# Design review: an antibody Fv against ribonuclease P protein

The target is the protein component of a gammaproteobacterial ribonuclease P, the enzyme that trims the 5′ end of precursor tRNA.

Target sequence: MTSYTFTRELRLLTPAQFKSVFAKPIKASSAEITLLAIPNSEQHPRIGLTVAKRFVKKAHQRNRIKRIIRDNFRLHQHELPPVDIVVLVRNGVVEMENAELHKLVEKLWRKLTRRYNG

Starting Fv: VH: DVKLVESGGGLVKLGGSLKLSCAASGFTFDDFYMSWVRQTPEKRLELVAVISGTSWFKYYPDTVKGRFTISRDNAQNTLYLQMSSLKSEDTALYYCARQKKNDRGVFDYWGQGTTLTVSS VL: DVVMTQTPLSLPVSLGDQASISCRSSQSLVSSSGNNYLHWYLQKPGQSPKLLIYKASNRASGVPDRFSGSGSGTDFTLKISRVEAEDLGVYFCSQDLQVQVTFGGGTKLEIK

Structure prediction before any mutation:
């Protein structure tokens, strides 16, 4: 049975893991969200979320944005290459409805995945 | 019972094209990564292509990247390999293989294979 | 590319003997989770490959317990405790720590 849970193994947890992604990443972006990714030595993708206070002022909005991105990642984890992904957001993301944000993130996962072997 | 049946192999001239098919049955096809693996005349095994359950993720080694395209039709339970710009080193027995659930890169079921011969 | 080297190339044995096949990788196959991404397949004469062992030591479904895998990092061994006639064929190791799966050159098990 295929599991779609968001386990600890799917997270980037250390500053070193984040730093390695910034060195020479594969990039997929829109005006509101940038994905940076580097191949990993795991059998699954991993995700690190950065929702900076300077771009998203209100805590409940930062939490909403993080939740939507994590949920979308969790649901699509088995379609993604084995990469470490850092998600960067800008203030335009606050204006997006939940459904719009889900669609944007899904579009960006697919863009990143195409660029992995391409 | 899991069953994988390849078809479409044959004799093709250098630079030619050919499409292989693999009919799958006995499992929920779209839950599984599928792959093409080939066996050369020297009996070496080589990965040719990988595709995820709903086709978001595809992978090709450099030896075939740009020349081969893996695809699947989940409504028909069929895996495909479109090959073009064929070279003599593409001569091989081509296997359809299922990746073990939750173990990407482990091939738990293989078909009988279909032979491609590339001639000058 | 991760290069997989198998020895010996050919292994003649008598029925009932123990057989031991070596596989060495050009780089460590250990993930951050501690798993060794090394697998073993048997290709019997005229047949397609069949999974025997995955992640170094786990027997695939239906594989007899006379088959065992061991090793870690770069050096791995497949052992057959009592060789039977149906064990004849070519044994391949493979790695999938990287998406580009690579295979060893094979070891042919044959009866003396």
């Amino acid at each position: 049975m295929t599991s779609y849970t968001f386990t600890r193994e799917l997270r980037l947890l250390t500053p070193a893991q984040f730093k390695s992604v910034f060195a020479k990443p594969i990039k997929a972006s829109s005006a509101e969200i940038t994905l940076l990714a580097i191949p990993n030595s795991e059998q699954h993708p991993r995700i690190g979320l950065t929702v900076a206070k300077r771009f998203v002022k209100k805590a409940h909005q930062r939490n909403r944005i993080k939740r939507i991105i994590r949920d979308n990642f969790r649901l699509h984890q088995h379609e993604l290459p084995p990469v470490d992904i850092v998600v960067l957001v800008r203030n335009g993301v606050v204006e997006m409805e939940n459904a719009e944000l889900h669609k944007l993130v899904e579009k960006l996962w697919r863009k990143l995945t195409r660029r992995y072997n391409g | 019972d899991v069953k994988l049946v390849e078809s479409g192999g044959g004799l093709v001239k250098l630079g030619g094209s050919l499409k292989l098919s693999c009919a799958a049955s006995g499992f929920t096809f779209d839950d599984f990564y599928m792959s093409w693996v080939r066996q050369t005349p020297e009996k070496r095994l080589e990965l040719v292509a990988v595709i995820s359950g709903t086709s978001w993720f595809k992978y090709y080694p450099d030896t075939v990247k740009g020349r081969f395209t893996i695809s699947r039709d989940n409504a028909q339970n069929t895996l495909y390999l479109q090959m073009s710009s064929l070279k003599s080193e593409d001569t091989a027995l081509y296997y359809c293989a299922r990746q073990k659930k939750n173990d990407r890169g482990v091939f738990d079921y293989w078909g009988q294979g279909t032979t491609l011969t590339v001639s000058s | 590319d991760v290069v997989m080297t198998q020895t010996p190339l050919s292994l003649p044995v008598s029925l009932g003997d123990q057989a031991s096949i070596s596989c060495r990788s050009s780089q460590s196959l250990v993930s951050s989770s501690g798993n060794n991404y090394l697998h073993w397949y048997l290709q019997k004469p005229g047949q397609s490959p069949k999974l025997l062992i995955y992640k170094a030591s786990n027997r695939a479904s239906g594989v007899p317990d006379r088959f065992s895998g061991s090793g870690s990092g770069t050096d791995f061994t497949l052992k057959i405790s009592r060789v039977e006639a149906e064990d004849l064929g070519v044994y391949f190791c493979s790695q999938d720590l990287q998406v580009q799966v690579t295979f060893g050159g094979g070891t042919k098990l044959e009866i003396k």

The site spans the target's Ser41 to Arg46 stretch, the helix and loop from His76 to Pro82, a helical face from Glu106 to Asn117, and the N-terminus. Binder residues carry HC (heavy chain) or LC (light chain) and are numbered sequentially along each chain; unprefixed residues are the target's. All structures and outcomes come from computational prediction of the interface, and none is measured.

## 1. HC Arg104, LC Asp96, LC Val99

With HC Arg104 to His, LC Asp96 to Ser and LC Val99 to Leu, the variant underperforms the starting reference in silico. Both LC positions keep their contacts. The arginine hydrogen-bonds to the backbone of Gln77 and Leu80 and rests against Gln43, whereas the shorter histidine only grazes Gln43, the likeliest source of the loss.

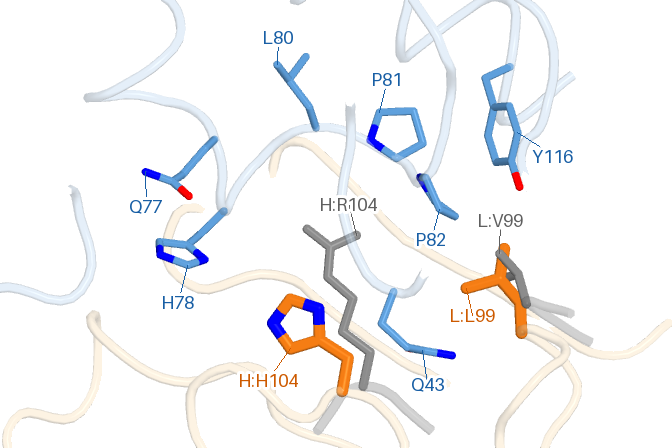
HC Arg104 to His and LC Val99 to Leu (old gray, new orange) near target Gln43, Gln77, Leu80 and Pro82 (blue). Throughout, dashed lines are the polar contacts of just the one model drawn; the discussion ignores those that don't recur across predictions.

## 2. HC Asn102

HC Asn102 to Asp is expected to enhance affinity and enters the reference. The asparagine brushes Met1 and His78; the aspartate also skims Thr2 and Ser3, while neighbouring HC Lys101 gains packing and a hydrogen bond with Thr2. The benefit may come from settling CDR-H3 against the N-terminus.

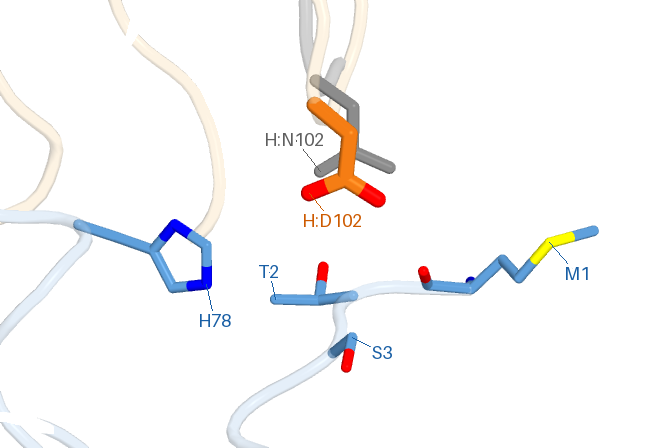
HC Asn102 to Asp beside Met1, Thr2, Ser3 and His78.

## 3. HC Tyr33, HC Arg104, LC Ser32

Combining HC Tyr33 to Phe, HC Arg104 to Tyr and LC Ser32 to Thr is predicted to be very damaging. The original residues hydrogen-bond, respectively, to the His78 backbone, to the backbone of Gln43, Gln77 and Leu80, and to Glu42. The variant cannot be placed reliably on the target, so which bonds fail is unknown.

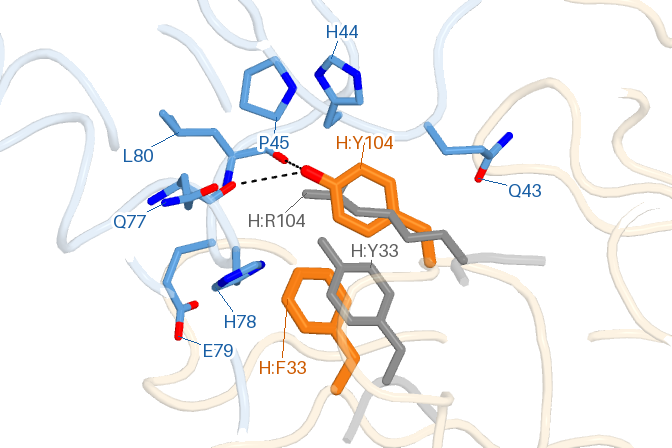
HC Arg104 to Tyr and HC Tyr33 to Phe, with Gln43, Gln77, His78 and Leu80.

## 4. HC Tyr33, HC Lys101, LC Tyr37

A variant carrying HC Tyr33 to Phe, HC Lys101 to Leu and LC Tyr37 to Phe is expected to be a much weaker binder. It strips polar groups from residues that meet His78, Thr2 and Gln43. Lost hydrogen bonding is a plausible cause, but no dependable binding geometry emerges to confirm it.

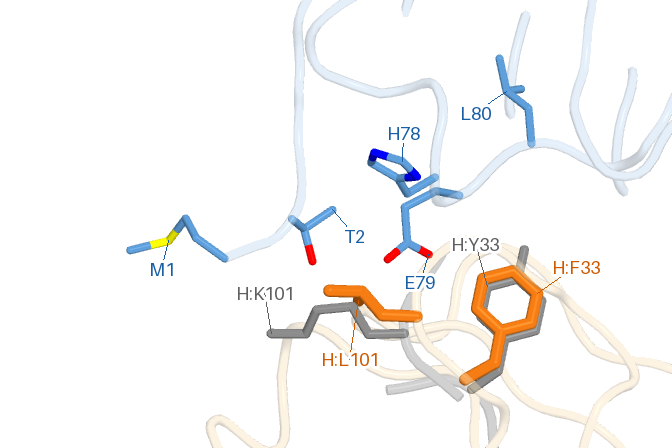
HC Lys101 to Leu and HC Tyr33 to Phe, with Met1, Thr2 and His78.

## 5. HC Gly53, LC Ala56, LC Asp96

Together, HC Gly53 to Leu, LC Ala56 to Gly and LC Asp96 to Ser are predicted to be helpful, and all carry forward. The leucine trades glycine's backbone bond to Glu79 for packing against His78, and HC Thr54 stops leaning on Glu79. LC position 56 makes no lasting contact, and LC Ser96 keeps the backbone bond to Gln43. Covering the histidine ring may explain the gain, though no edit is isolated.

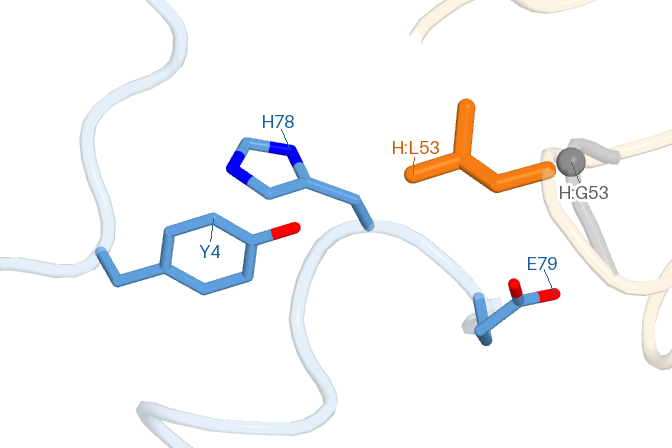
HC Gly53 to Leu beside Tyr4, His78 and Glu79.

## 6. HC Tyr59, LC Ser31, LC Ser33

HC Tyr59 to His, LC Ser31 to Leu and LC Ser33 to Lys are expected to reduce affinity sharply. The leucine presses more closely on Ser41 and Glu42, but LC Ser32 and LC Tyr37 lose their hydrogen bonds to Glu42, and LC Leu97 leaves Ser41. The lysine only brushes Glu9, and the histidine gives up a faint contact with Asn117. Added bulk in CDR-L1 may disturb its polar fit.

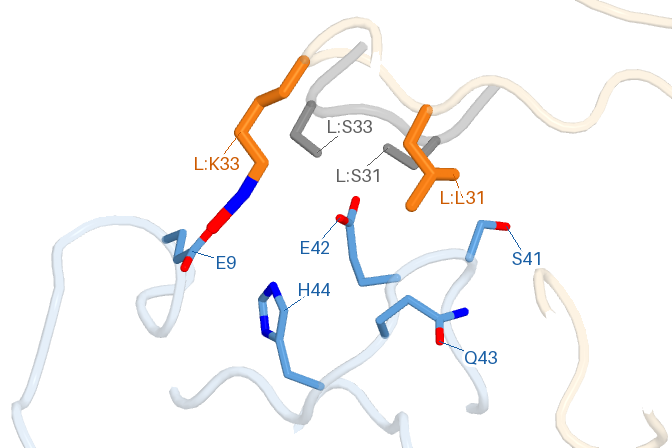
LC Ser31 to Leu and LC Ser33 to Lys near Glu9, Ser41 and Glu42.

## 7. HC Thr54, HC Arg104, LC Ser31

The combination of HC Thr54 to Pro, HC Arg104 to Tyr and LC Ser31 to Met underperforms badly in silico. Its placement is too uncertain to read contacts from. Chemically, proline lacks the amide hydrogen and hydroxyl that threonine offers Glu79, and tyrosine is unlikely to reproduce arginine's bonds to the target backbone.

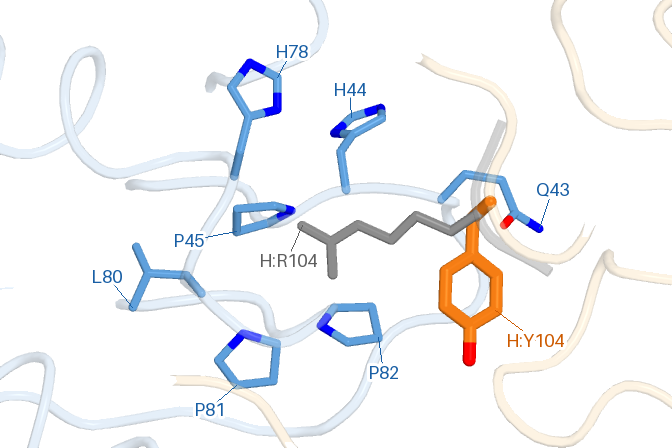
HC Arg104 to Tyr, with Gln43, His78 and Leu80.

## 8. HC Leu53, HC Trp56, HC Arg104

Editing HC Leu53 to Tyr, HC Trp56 to Asn and HC Arg104 to Leu is predicted to be very harmful. The Fv sits differently, with the tyrosine on Glu79 in place of His78. Tryptophan's broad contact with His76, Glu79, Leu80, Glu106, Trp109 and Arg110 shrinks to an asparagine bond to Glu79, while HC Leu104 lies against Tyr4 and Leu75 without arginine's hydrogen bonds. Losing these anchors together probably causes the shift.

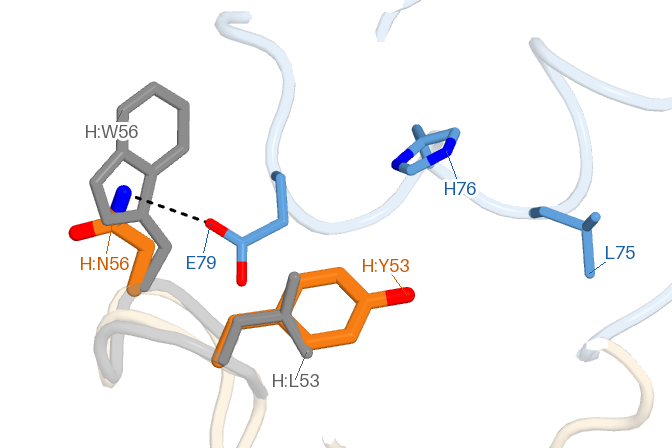
HC Trp56 to Asn and HC Leu53 to Tyr near Leu75, His76 and Glu79, with the old binder overlaid on the new pose.

## 9. HC Asp102, HC Arg104, LC Ser31

A much weaker binder is expected from HC Asp102 to Thr, HC Arg104 to Tyr and LC Ser31 to Arg. The new LC arginine forms a salt bridge with Glu42 and bonds to the Ser41 backbone, yet LC Ser32 and LC Tyr37 lose bonds to Glu42. The threonine has no stable partner, HC Trp56 leaves Leu80, and HC Tyr104 bonds only to His78. The new salt bridge apparently cannot repay these losses.

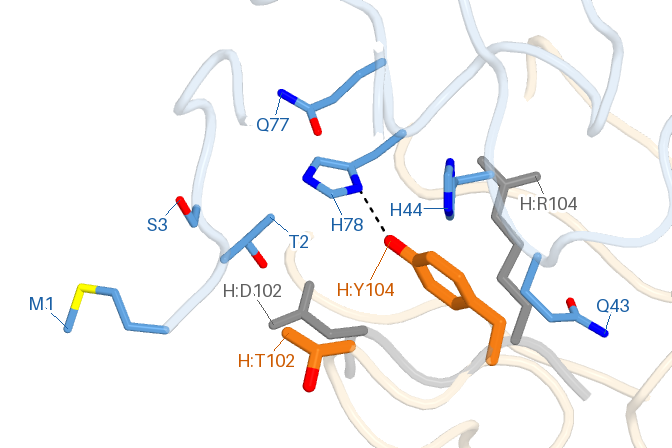
HC Arg104 to Tyr and HC Asp102 to Thr near Thr2, Gln43, Gln77 and His78.

## 10. HC Tyr33, HC Phe57, HC Tyr59

HC Tyr33 to Asp, HC Phe57 to Leu and HC Tyr59 to Gly are predicted to be highly damaging as a set. The leucine still meets Pro81, Thr113 and Tyr116, but the aspartate loses the bond to His78 and the glycine loses a light touch on Asn117. HC Arg104 rearranges its bonds, HC Leu53 leaves His78 and HC Trp56 leaves Leu80, suggesting that smaller side chains loosen the surrounding fit.

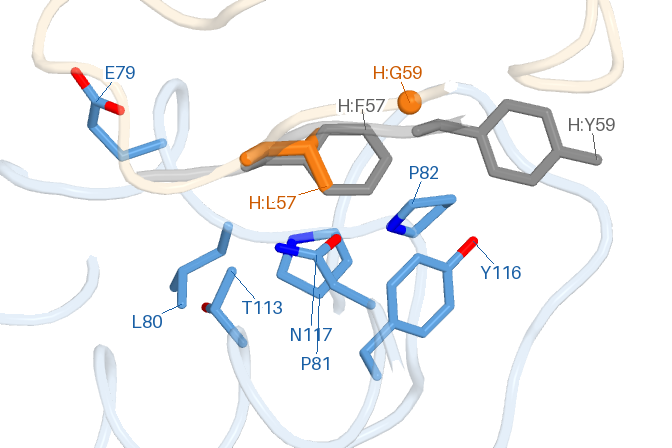
HC Phe57 to Leu and HC Tyr59 to Gly near Pro81, Thr113, Tyr116 and Asn117.

## 11. HC Leu53, LC Ser33, LC Tyr37

The edits HC Leu53 to Arg, LC Ser33 to Pro and LC Tyr37 to Arg are predicted to be tolerated without benefit, so the reference stands. HC Arg53 still covers His78 and adds bonds to Thr2 and Glu79, while both LC positions keep their contacts. Packing gained elsewhere on Glu79 and Tyr116 may be offset by lost contacts with Asn117 and Met1.

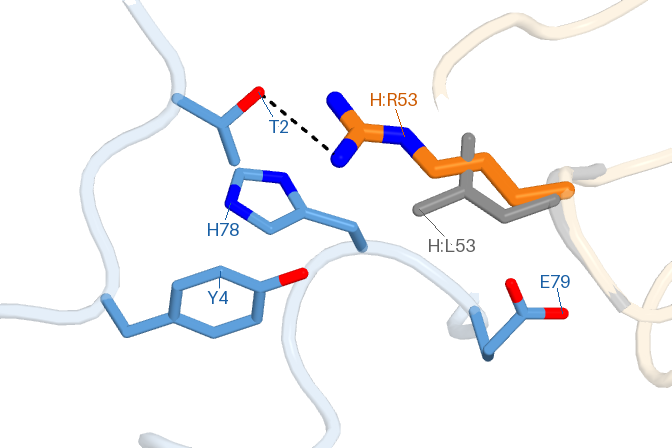
HC Leu53 to Arg beside Thr2, His78 and Glu79.

## 12. HC Phe57, HC Arg104, LC Ser33

With HC Phe57 to Tyr, HC Arg104 to Trp and LC Ser33 to Lys, the variant greatly underperforms in silico. No trustworthy complex shows whether the packing on Pro81 and Tyr116 survives. Replacing arginine's hydrogen-bond donors with a rigid indole is a likely contributor.

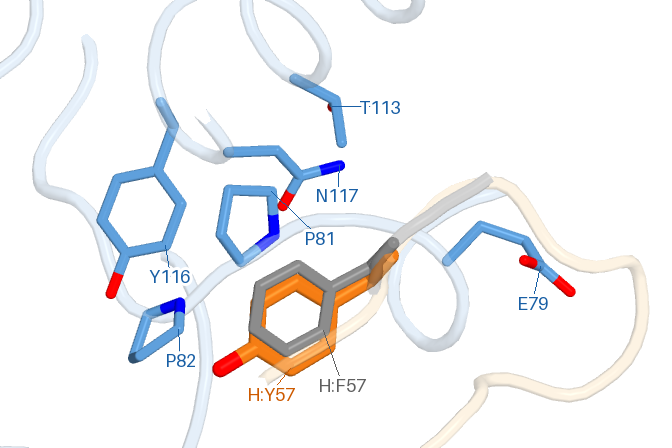
HC Phe57 to Tyr, with Pro81, Thr113 and Tyr116.

## 13. LC Asn35

LC Asn35 to Ile is predicted to be harmless but no improvement, and is not kept. Neither side chain steadily engages the target, which fits the result. A backbone bond appears from HC Asp31 to Thr2, without evident effect.

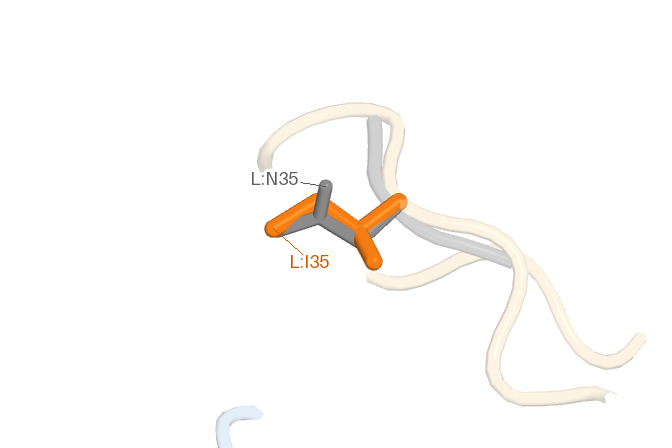
LC Asn35 to Ile, with no target residue close enough to draw.

## 14. HC Trp56, HC Lys101, LC Ser32

Introducing HC Trp56 to Tyr, HC Lys101 to Ile and LC Ser32 to Lys is expected to reduce affinity greatly. In the reference, these positions engage the patch around Leu80 and Trp109, the N-terminus and Glu42. The variant's binding mode is unresolved, so a ring too small for that patch or a lysine too long for its place remains conjecture.

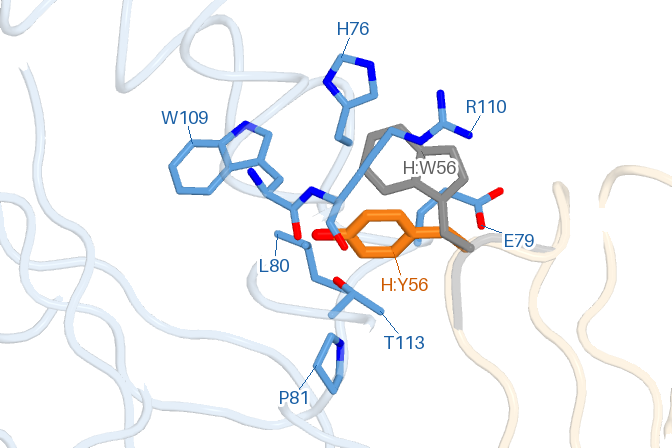
HC Trp56 to Tyr near His76, Leu80, Trp109 and Arg110, with the variant overlaid on the earlier pose.

## 15. HC Thr54, HC Lys101, HC Val106

The variant with HC Thr54 to Lys, HC Lys101 to Ala and HC Val106 to Ile outperforms the reference in silico and replaces it. HC Lys54 loses threonine's side-chain bond to Glu79 but keeps the backbone bond and lies along the glutamate, where positive charge may help. HC position 101 moves its contact from Met1 and Thr2 to His78, while HC position 106 stays without a steady partner. HC Trp56 gains a backbone bond to Asn117 and HC Asp102 bonds to the Ser3 backbone, although LC Tyr37 loses its bond to Glu42. The credit belongs to the set.

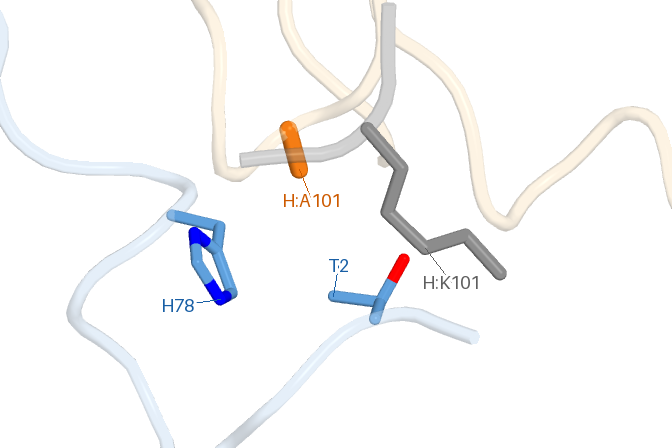
HC Lys101 to Ala near Thr2 and His78, with the old binder overlaid on the new pose.

## 16. HC Lys54, HC Phe57, LC Ser33

A weaker binder is expected from HC Lys54 to Ile, HC Phe57 to Leu and LC Ser33 to Gly. The isoleucine and glycine preserve their positions' contacts, the leucine swaps Pro82 for Thr113, and HC Ala101 slips off His78. That slip, the lost charge beside Glu79 or the missing aromatic ring could each contribute.

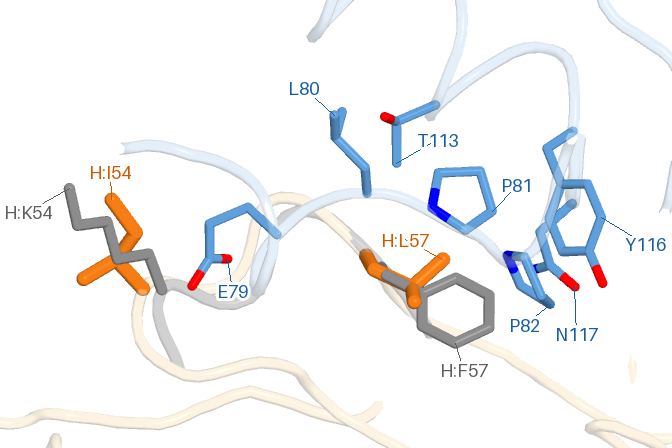
HC Phe57 to Leu and HC Lys54 to Ile near Glu79, Pro81, Pro82 and Tyr116.

## 17. LC Val99

LC Val99 to Thr is predicted to be neutral, leaving the reference unchanged. Valine sits against Pro82, while the similarly sized but polar threonine only grazes it. This contact seems to contribute little.

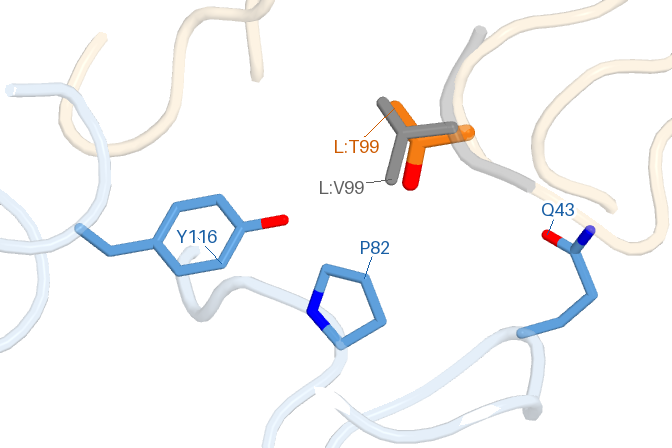
LC Val99 to Thr near Gln43, Pro82 and Tyr116.

## The resulting design

Variant 15 is the best overall and is expected to be a much stronger binder than the starting Fv. It carries HC Gly53 to Leu, HC Thr54 to Lys, HC Lys101 to Ala, HC Asn102 to Asp, HC Val106 to Ile, LC Ala56 to Gly and LC Asp96 to Ser.

Final Fv: VH: DVKLVESGGGLVKLGGSLKLSCAASGFTFDDFYMSWVRQTPEKRLELVAVISLKSWFKYYPDTVKGRFTISRDNAQNTLYLQMSSLKSEDTALYYCARQKADDRGIFDYWGQGTTLTVSS VL: DVVMTQTPLSLPVSLGDQASISCRSSQSLVSSSGNNYLHWYLQKPGQSPKLLIYKGSNRASGVPDRFSGSGSGTDFTLKISRVEAEDLGVYFCSQSLQVQVTFGGGTKLEIK

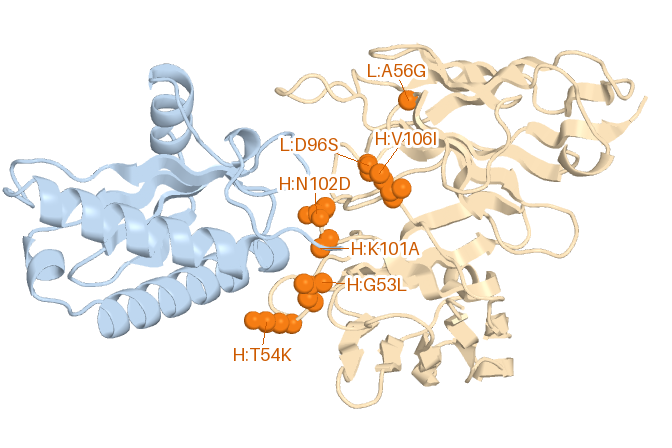
The final complex, with the target pale blue, the binder pale orange and side chains that differ from the start as orange spheres.

## What this target wants

The predictions favor a large aromatic at HC Trp56, spanning the helices that bear His76 and Trp109, with HC Phe57 against Pro81, Pro82 and Tyr116. They also favor well-placed hydrogen-bond donors: HC Arg104 for the backbone of Gln43, Gln77 and Leu80, HC Tyr33 for the His78 backbone, and a small LC Ser32 for Glu42. Every variant replacing one of these residues underperforms in silico, though always alongside other edits.

Around this core, the favored design covers His78 with nonpolar HC Leu53 and HC Ala101, and surrounds Glu79 with HC Ser52, HC Lys54 and the CDR-H2 backbone. Aspartate at HC position 102, by the target's N-terminus, is the only predicted gain traced to a single edit. LC positions 35 and 99 allow some latitude.

The predictions argue against shrinking the heavy-chain aromatics, putting proline in the loop that holds Glu79, crowding LC positions 31 and 32, and exchanging HC Arg104 for a ring or a leucine.